# Substitutions in a nanobody against a bacterial zinc ribbon domain-containing protein

Target, a zinc ribbon domain-containing protein from bacteria: MGMSYEAICNDCGAKFTANEGGGFVFHLLHCDRCGAERAISFKEIGEPHLRYIKGLGVPYSGMTAEHDRHIQETYPGDPMDRDEYEAAVEQLCGQCECGGAYRFNAPPRCPECRSANLRKDPAARRICYD

Starting nanobody, numbered sequentially rather than by an antibody scheme: QVQLVESGGGLVQAGGSLRLSCAASGSVSTIEIYGWYRQAPGKERELVAAIFYDSDNTYYADSVKGRFTISRDNAKNTVYLQMNSLKPEDTAVYYCAAMISTNYRWYWGQGTQVTVSS

Predicted complex (target, then binder):
Amino acid sequence: MGMSYEAICNDCGAKFTANEGGGFVFHLLHCDRCGAERAISFKEIGEPHLRYIKGLGVPYSGMTAEHDRHIQETYPGDPMDRDEYEAAVEQLCGQCECGGAYRFNAPPRCPECRSANLRKDPAARRICYD
Amino acid sequence: QVQLVESGGGLVQAGGSLRLSCAASGSVSTIEIYGWYRQAPGKERELVAAIFYDSDNTYYADSVKGRFTISRDNAKNTVYLQMNSLKPEDTAVYYCAAMISTNYRWYWGQGTQVTVSS
Repeated sequence: MGMSYEAICNDCGAKFTANEGGGFVFHLLHCDRCGAERAISFKEIGEPHLRYIKGLGVPYSGMTAEHDRHIQETYPGDPMDRDEYEAAVEQLCGQCECGGAYRFNAPPRCPECRSANLRKDPAARRICYD
Repeated sequence: QVQLVESGGGLVQAGGSLRLSCAASGSVSTIEIYGWYRQAPGKERELVAAIFYDSDNTYYADSVKGRFTISRDNAKNTVYLQMNSLKPEDTAVYYCAAMISTNYRWYWGQGTQVTVSS
């Protein structure tokens, strides 16, 4: 599950909406240089996702539990651990237009100055998403 | 690109029932998941129920399991929430929602008020 919130850049004062975390059927990555968002669906990932689910041992989410259990019981391929899986997904995301790379561990960045030094706007609500 | 319009909200006594409807229009072919969110005063918006466009897989929040049922009619681009055994704690603005395959963002309608009196 993911979160959307209003961020304030501590370096330049810009306000913007930041998103962190994926949902029921996708991961959300950020470019490690400019912070651009890349949503990548489990369908787009393909077989690496099946291998990851097989190795997980529990459902990925409540919404996908029946599907995930079926994979875990019937998929014949070898499981993939989290580090190997995340590397495969990052490779599939390709290069950002700015020349950076999309990473699971990259933070959101200010669209004005690319700073990762952000705070949540205390006057604004956050929105959880799935 | 997708417009969502809720209807069916209103005032109901505790223990009663309501059925919410939501009509989707626009780029409806991009919808992967329909959902119903709710937001009570002073609380965060929460997912109440969700259903896949292409399967009967559903999700329910623990607080509504066994009382609420989500369903859809893809021929009419409509999603429903049947709410039974309503409690005062269910009082909230209910939002129809759709997750879009092009960017995997949730889009919400304007919301419909549900008020459950004790």

All structures and effects here come from comparing computed models of the interface, not from measurement.

## 1. Trp106Phe

For Trp106Phe, predicted binding to the target is higher. In the binder's CDR3, Trp106 rests against the target's Tyr129 and Asp130. Phenylalanine keeps those contacts and also meets the target's Phe26, while binder Tyr59 gains a contact with target Gly62. The smaller ring may fit more easily among the target's aromatic side chains. This variant becomes the baseline, the design to beat.

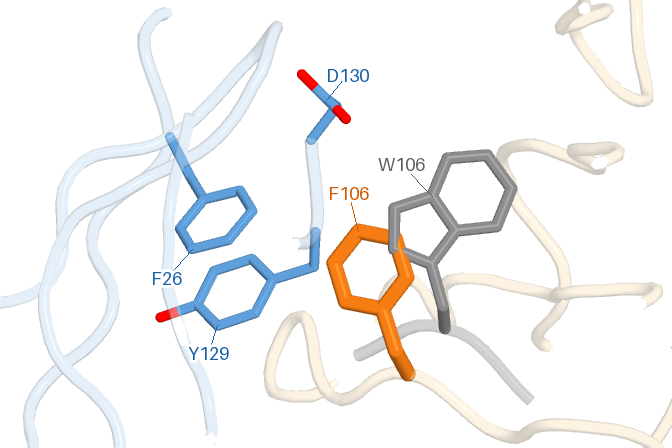
Trp106Phe beside target Phe26, Tyr129 and Asp130, with the old side chain in gray, the new one in orange and target residues in blue. These views use one predicted model apiece and draw its polar contacts as dashes; the text goes by what most predictions agree on, which may be fewer bonds.

## 2. Asn103Gln

If the binder takes on Asn103Gln, its engagement with the target will likely be severely impaired. Asn103, in CDR3, only grazes the target's Ala39, yet lengthening it by a methylene leaves the complex without a reliable model. So faint a contact does not explain the loss, although asparagine may help shape the loop. Asn103 stays.

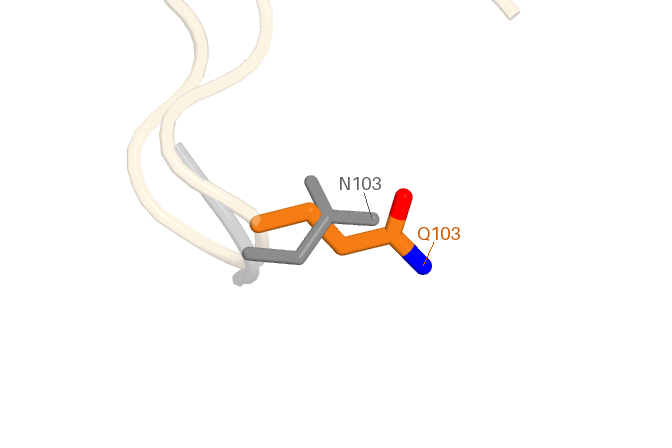
Asn103Gln, with no target residue near enough to draw.

## 3. Tyr53Arg

Where Tyr53Arg is made, the binder's predicted affinity climbs. Neither side chain at this CDR2 position touches the target consistently. Elsewhere, the binder's framework Gln39 gains a hydrogen bond to target Arg125, but the contacts do not show how the two changes are linked. The benefit is presumably indirect, and Arg53 joins the baseline.

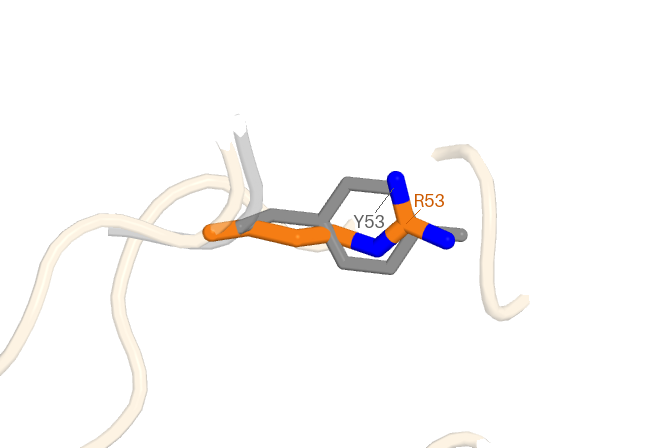
Tyr53Arg, with no target residue within drawing range.

## 4. Tyr104Glu

Comparing Tyr104Glu with the baseline, predicted binding favors the baseline by a wide margin. The binder's Tyr104, in CDR3, lies across target Phe26, Ala39 and Ser41. With glutamate, no dependable binding arrangement emerges. The likely cause is the exchange of a broad ring for a charged group, which is costly to strip of water against a largely nonpolar surface.

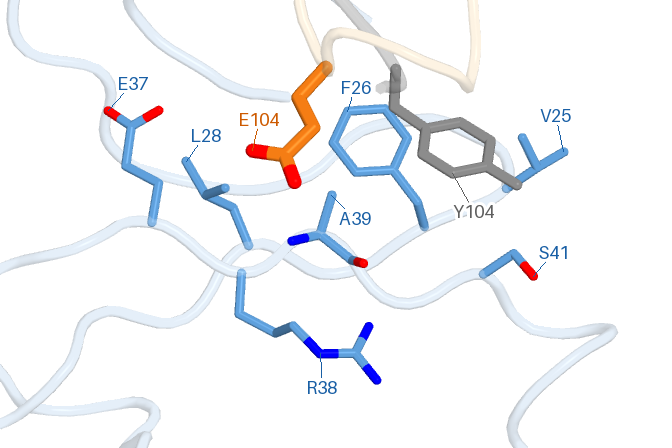
Tyr104Glu laid onto the earlier design's pose, with target residues including Val25, Phe26, Glu37, Ala39 and Ser41.

## 5. Ile33Leu

With Ile33Leu, the binder's modelled hold on the target is essentially unchanged. Ile33, in CDR1, contacts the target's Phe24 and Val25. Leucine retains only Phe24, and binder Ala50 loses its contact with target Met63. A hydrophobic side chain of the same size appears to serve about as well despite the different branching. The baseline keeps isoleucine.

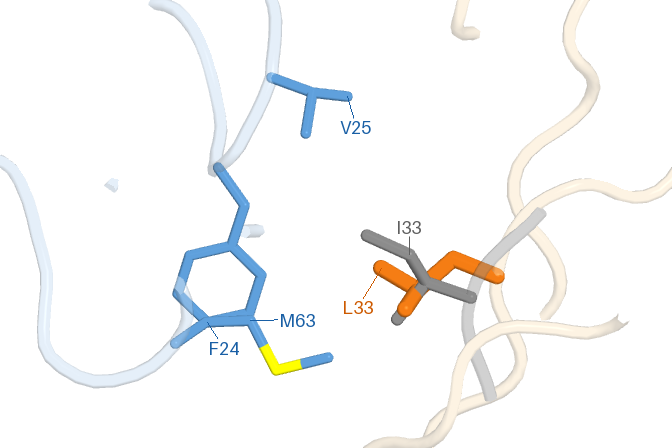
Ile33Leu near target Phe24, Val25 and Met63.

## 6. Ile33Val

For Ile33Val, computed binding is much lower. Valine is one carbon smaller than isoleucine, gives up the contacts with target Phe24 and Val25, and merely brushes target Met63. Set beside the leucine result, this suggests that the position needs enough nonpolar bulk as well as nonpolar character. The substitution is dropped.

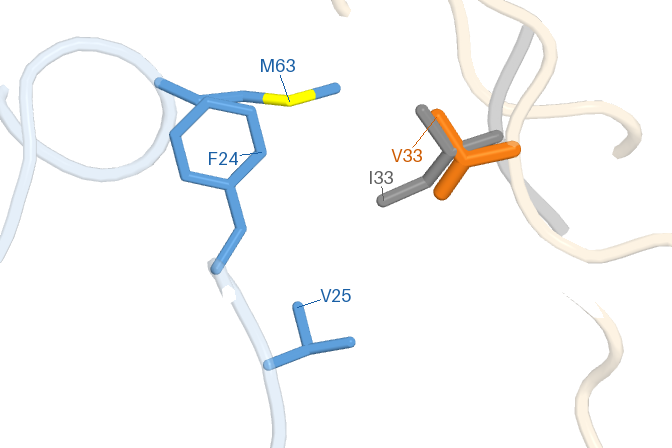
Ile33Val with target Phe24, Val25 and Met63.

## 7. Phe52Val + Tyr104Ser + Arg105Leu

If the binder takes on Phe52Val + Tyr104Ser + Arg105Leu, its engagement is expected to be greatly impaired. In the baseline, CDR2's Phe52 covers target Val25 and Met63, Tyr104 covers target Phe26, Ala39 and Ser41, and CDR3's Arg105 has no stable partner. The variant cannot be placed reliably on the target. Removing two interface rings is a plausible cause, though the blame cannot be divided among the substitutions. None is kept.

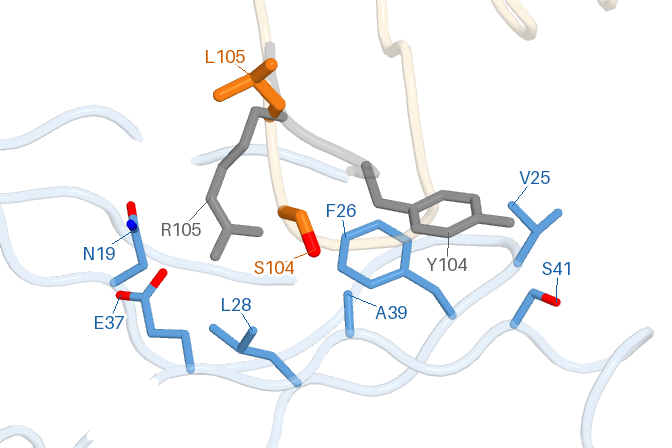
Tyr104Ser and Arg105Leu laid onto the earlier design's pose, with target residues including Val25, Phe26, Glu37, Ala39 and Ser41.

## 8. Glu32Asp + Phe52Tyr + Tyr59Phe

Where Glu32Asp + Phe52Tyr + Tyr59Phe is introduced, predicted affinity falls steeply. The binder's Glu32, in CDR1, only skims target Val25. In CDR2, Phe52 contacts target Val25 and Met63, and Tyr59 contacts target Gly62 and Met63. Shortening the acid, adding a hydroxyl to one ring and removing it from the other leaves no trustworthy model of the complex. Each change looks conservative, and which one matters is unresolved. The baseline stands.

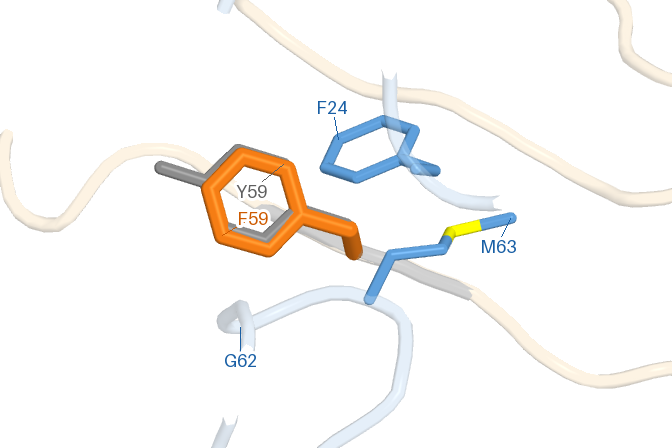
Tyr59Phe laid onto the earlier design's pose, beside target Phe24, Gly62 and Met63.

## 9. Met99Leu

Between Met99Leu and the baseline, the advantage in predicted binding goes to the variant. Met99, in CDR3, touches target Val25 and Phe26, whereas leucine touches only Phe26. Binder Tyr104 picks up target Val25 and leaves target Ala39, and the bond from binder Gln39 to target Arg125 disappears. The gain may reflect a better fit of the less flexible leucine against the Phe26 ring. Leu99 is carried forward.

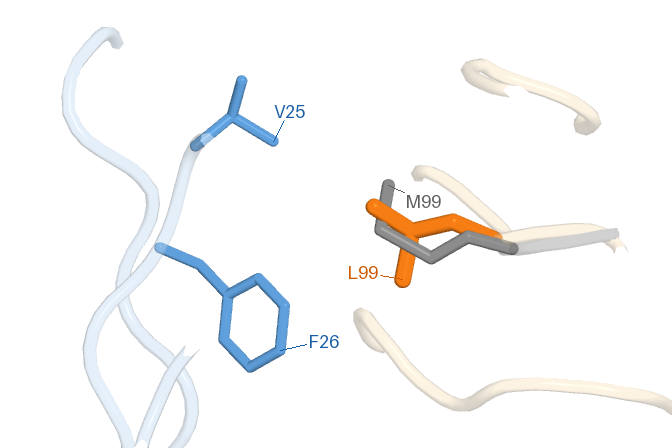
Met99Leu next to target Val25 and Phe26.

## 10. Glu32Val + Ile33Tyr + Arg105Phe

With Glu32Val + Ile33Tyr + Arg105Phe, the binder's predicted hold loosens sharply. Binder position 32 still only skims target Val25. Ile33 now contacts target Phe24, Val25 and Met63; tyrosine loses Val25 but forms a hydrogen bond to the backbone of target Asp130. Phe105 forfeits the salt bridge that Arg105 makes with target Glu37 in this baseline, while binder Tyr104 gains a hydrogen bond to target Ser41.

The new hydrogen bonds apparently do not make up for what is lost, though no single substitution can be blamed. All three are discarded.

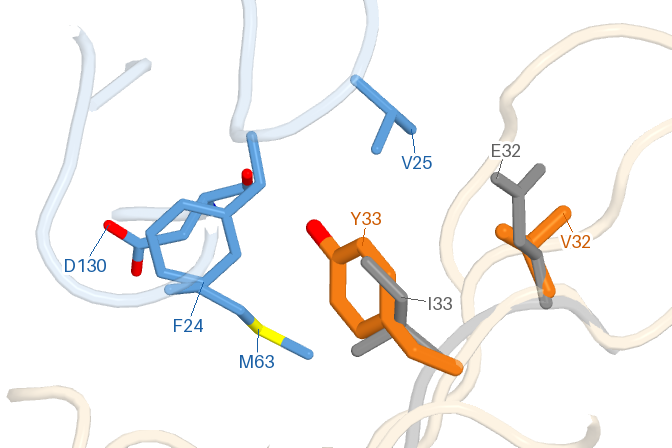
Ile33Tyr and Glu32Val with target Phe24, Val25, Met63 and Asp130.

## 11. Tyr104Asp

For Tyr104Asp, predicted binding is far lower. The binder's tyrosine now spans target Val25, Phe26 and Ser41, and with aspartate the model finds no convincing placement. As with glutamate, an acid seems a poor replacement for a ring covering hydrophobic surface. Tyr104 remains.

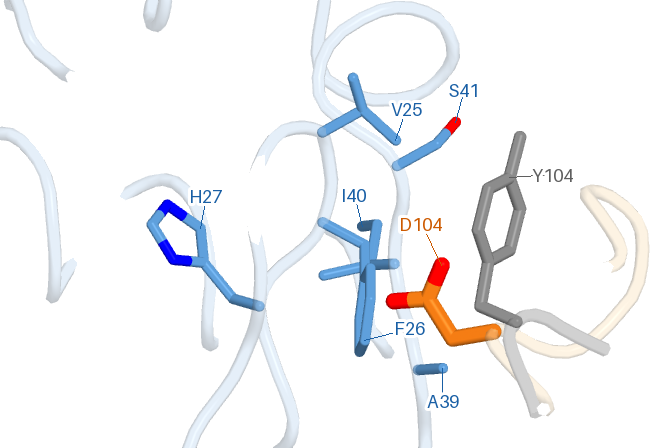
Tyr104Asp laid onto the earlier design's pose, with target residues including Val25, Phe26, Ala39 and Ser41.

## 12. Phe52Val

If the binder takes on Phe52Val alone, its engagement will likely be impaired. Phenylalanine reaches both Val25 and Met63 of the target, while valine only grazes Met63. Binder Tyr59 also loses target Phe24, although binder Tyr104 regains target Ala39. Valine is probably too short to fill the ring's space, so Phe52 stays. The drop is milder than in variant 7, hinting that the other substitutions there added to the damage.

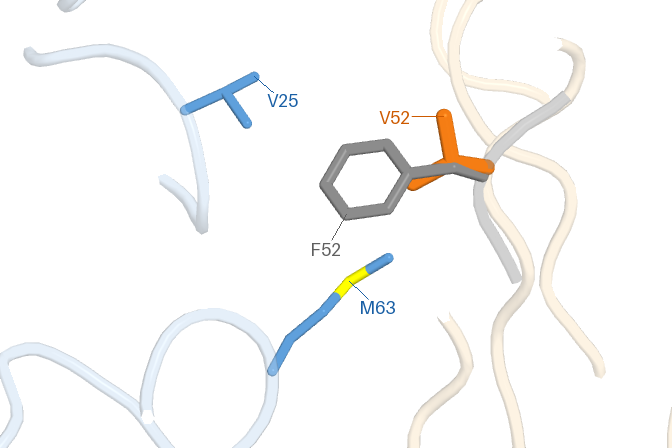
Phe52Val beside target Val25 and Met63.

## 13. Leu99Asn

Where Leu99Asn is made, modelled affinity drops a long way. Leucine sits against target Phe26, but asparagine makes only glancing contact with it and with target Val25. Binder Tyr59 again loses target Phe24. Because the two side chains have similar shapes, the amide's polarity is the likelier problem on this nonpolar patch. The baseline is retained.

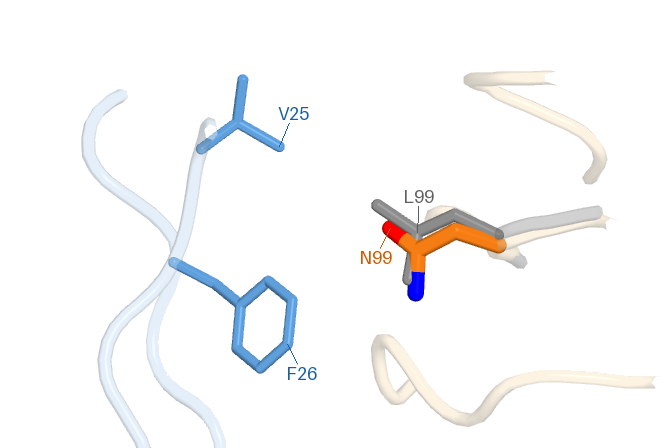
Leu99Asn near target Val25 and Phe26.

## 14. Ile33Pro + Ile51Pro + Tyr59Leu

Setting Ile33Pro + Ile51Pro + Tyr59Leu against the baseline, predicted binding strongly favors the baseline. The binder's Ile33 contacts target Phe24, Val25 and Met63, its CDR2 Ile51 brushes Met63, and its Tyr59 contacts Phe24, Gly62 and Met63. The variant yields no credible complex. Proline restricts the backbone and cannot donate a backbone hydrogen bond, so the loops may be distorted; losing the tyrosine ring could also contribute. None of the changes is adopted.

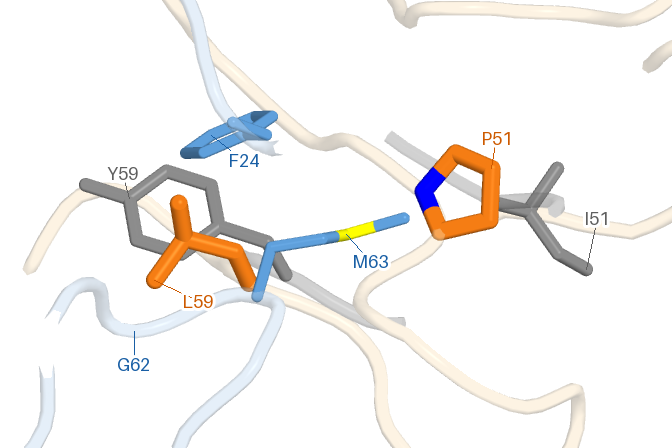
Tyr59Leu and Ile51Pro laid onto the earlier design's pose, with target Phe24, Gly62 and Met63.

## 15. Leu99Asp

With Leu99Asp, the binder's computed hold loosens drastically. Aspartate puts a negative charge where leucine meets target Phe26, and the complex can no longer be modelled with confidence. The methionine, leucine, asparagine and aspartate results together point to a need for a hydrophobic side chain here. Leu99 stays.

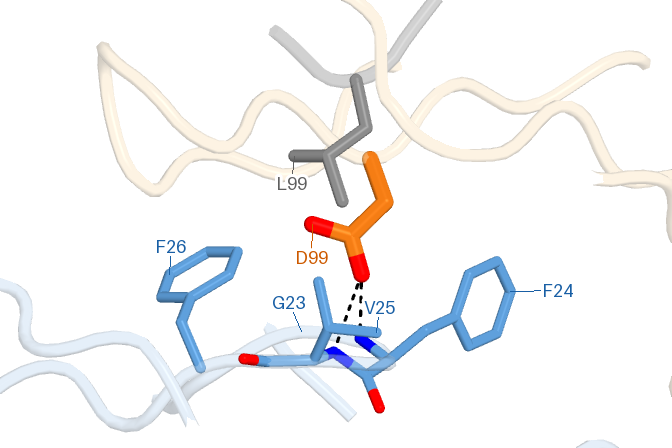
Leu99Asp with target Gly23, Phe24, Val25 and Phe26.

## 16. Tyr59Trp

For Tyr59Trp, predicted binding is about steady. Tryptophan meets the same target residues as the binder's tyrosine: Phe24, Gly62 and Met63. The site seems to have room for a larger ring without rewarding it, and the baseline keeps Tyr59.

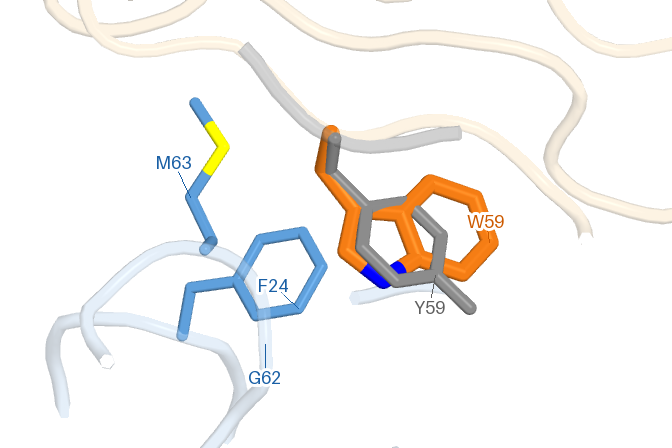
Tyr59Trp against target Phe24, Gly62 and Met63.

## 17. Asn57Asp

If the binder takes on Asn57Asp, its engagement will likely be preserved. Asn57, in CDR2, is only just in touch with target Met63. Aspartate brings a negative charge close to Glu66 on a target helix, yet the overall effect is negligible, perhaps because water screens the repulsion at the interface's edge. With no gain, Asn57 is retained.

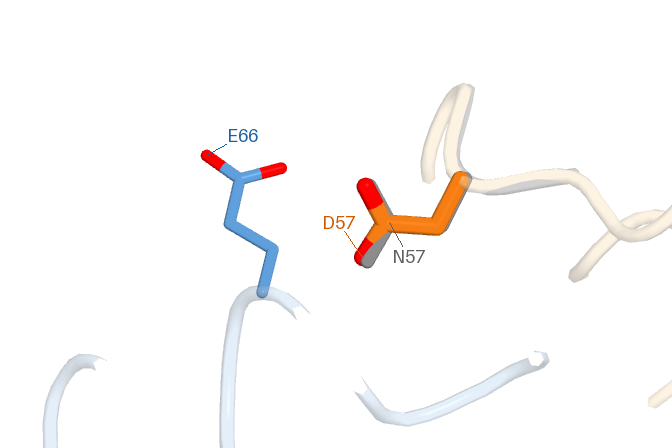
Asn57Asp near target Glu66.

## 18. Ile33Leu + Asp56Pro + Ile100Leu

Where Ile33Leu + Asp56Pro + Ile100Leu is introduced, predicted affinity climbs. Binder position 33 goes from resting on target Phe24, Val25 and Met63 to lightly touching Phe24 and Met63. Positions 56, in CDR2, and 100, in CDR3, have no consistent target contact before or after, so the contacts do not explain the gain.

Proline may stiffen CDR2 in a useful shape, but no substitution can take the credit, and Ile33Leu alone was neutral on an earlier baseline. All three are carried forward.

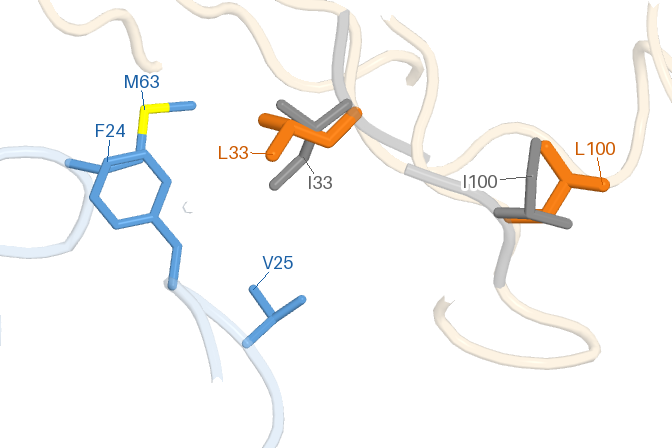
Ile33Leu and Ile100Leu with target Phe24, Val25 and Met63.

## The resulting design

The best design overall carries Ile33Leu + Tyr53Arg + Asp56Pro + Met99Leu + Ile100Leu + Trp106Phe. Its predicted binding is far better than that of the starting nanobody, and its interface is modelled with confidence.

Final sequence: QVQLVESGGGLVQAGGSLRLSCAASGSVSTIELYGWYRQAPGKERELVAAIFRDSPNTYYADSVKGRFTISRDNAKNTVYLQMNSLKPEDTAVYYCAALLSTNYRFYWGQGTQVTVSS

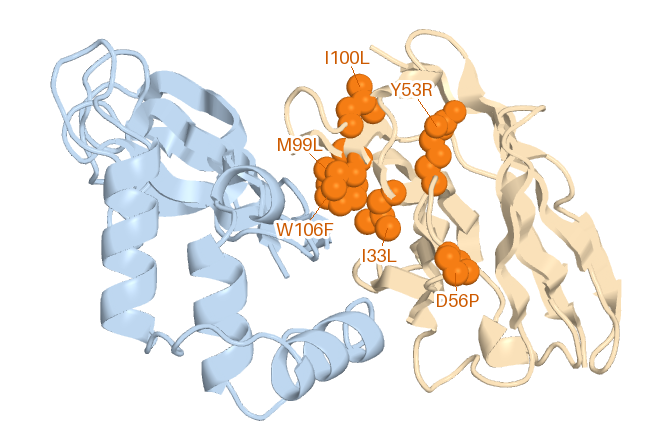
The whole final complex, with the target in pale blue, the binder in pale orange and side chains that differ from the start as orange spheres.

## What this target wants from a binder

The predictions favor hydrophobic and aromatic cover for the target's Phe24, Val25, Phe26 and Met63. Around target Phe26, the binder does best with leucine at 99, tyrosine at 104 and phenylalanine at 106, which also reaches target Tyr129 and Asp130. Around target Met63, binder Ala50 is joined by Phe52, preferred over valine, and by a ring at 59, where tyrosine and tryptophan perform alike. Binder position 33 suits isoleucine or leucine.

The binder's framework supplies the rest of the modelled interface. Tyr37 hydrogen-bonds to target Asp130, Glu44 forms a salt bridge with target Arg126, Arg45 and Trp108 lie against target Ile127, and Leu47 meets target Phe24 and Asp130. These positions were not varied, so their preferences are untested.

The predictions argue against polar or acidic side chains at binder position 99, acids at 104, shrinking 33 or 52 to valine, and lengthening Asn103 to glutamine. They also favor exploring loop positions outside the direct interface, as Tyr53Arg shows, because contacts alone do not account for every predicted gain or loss.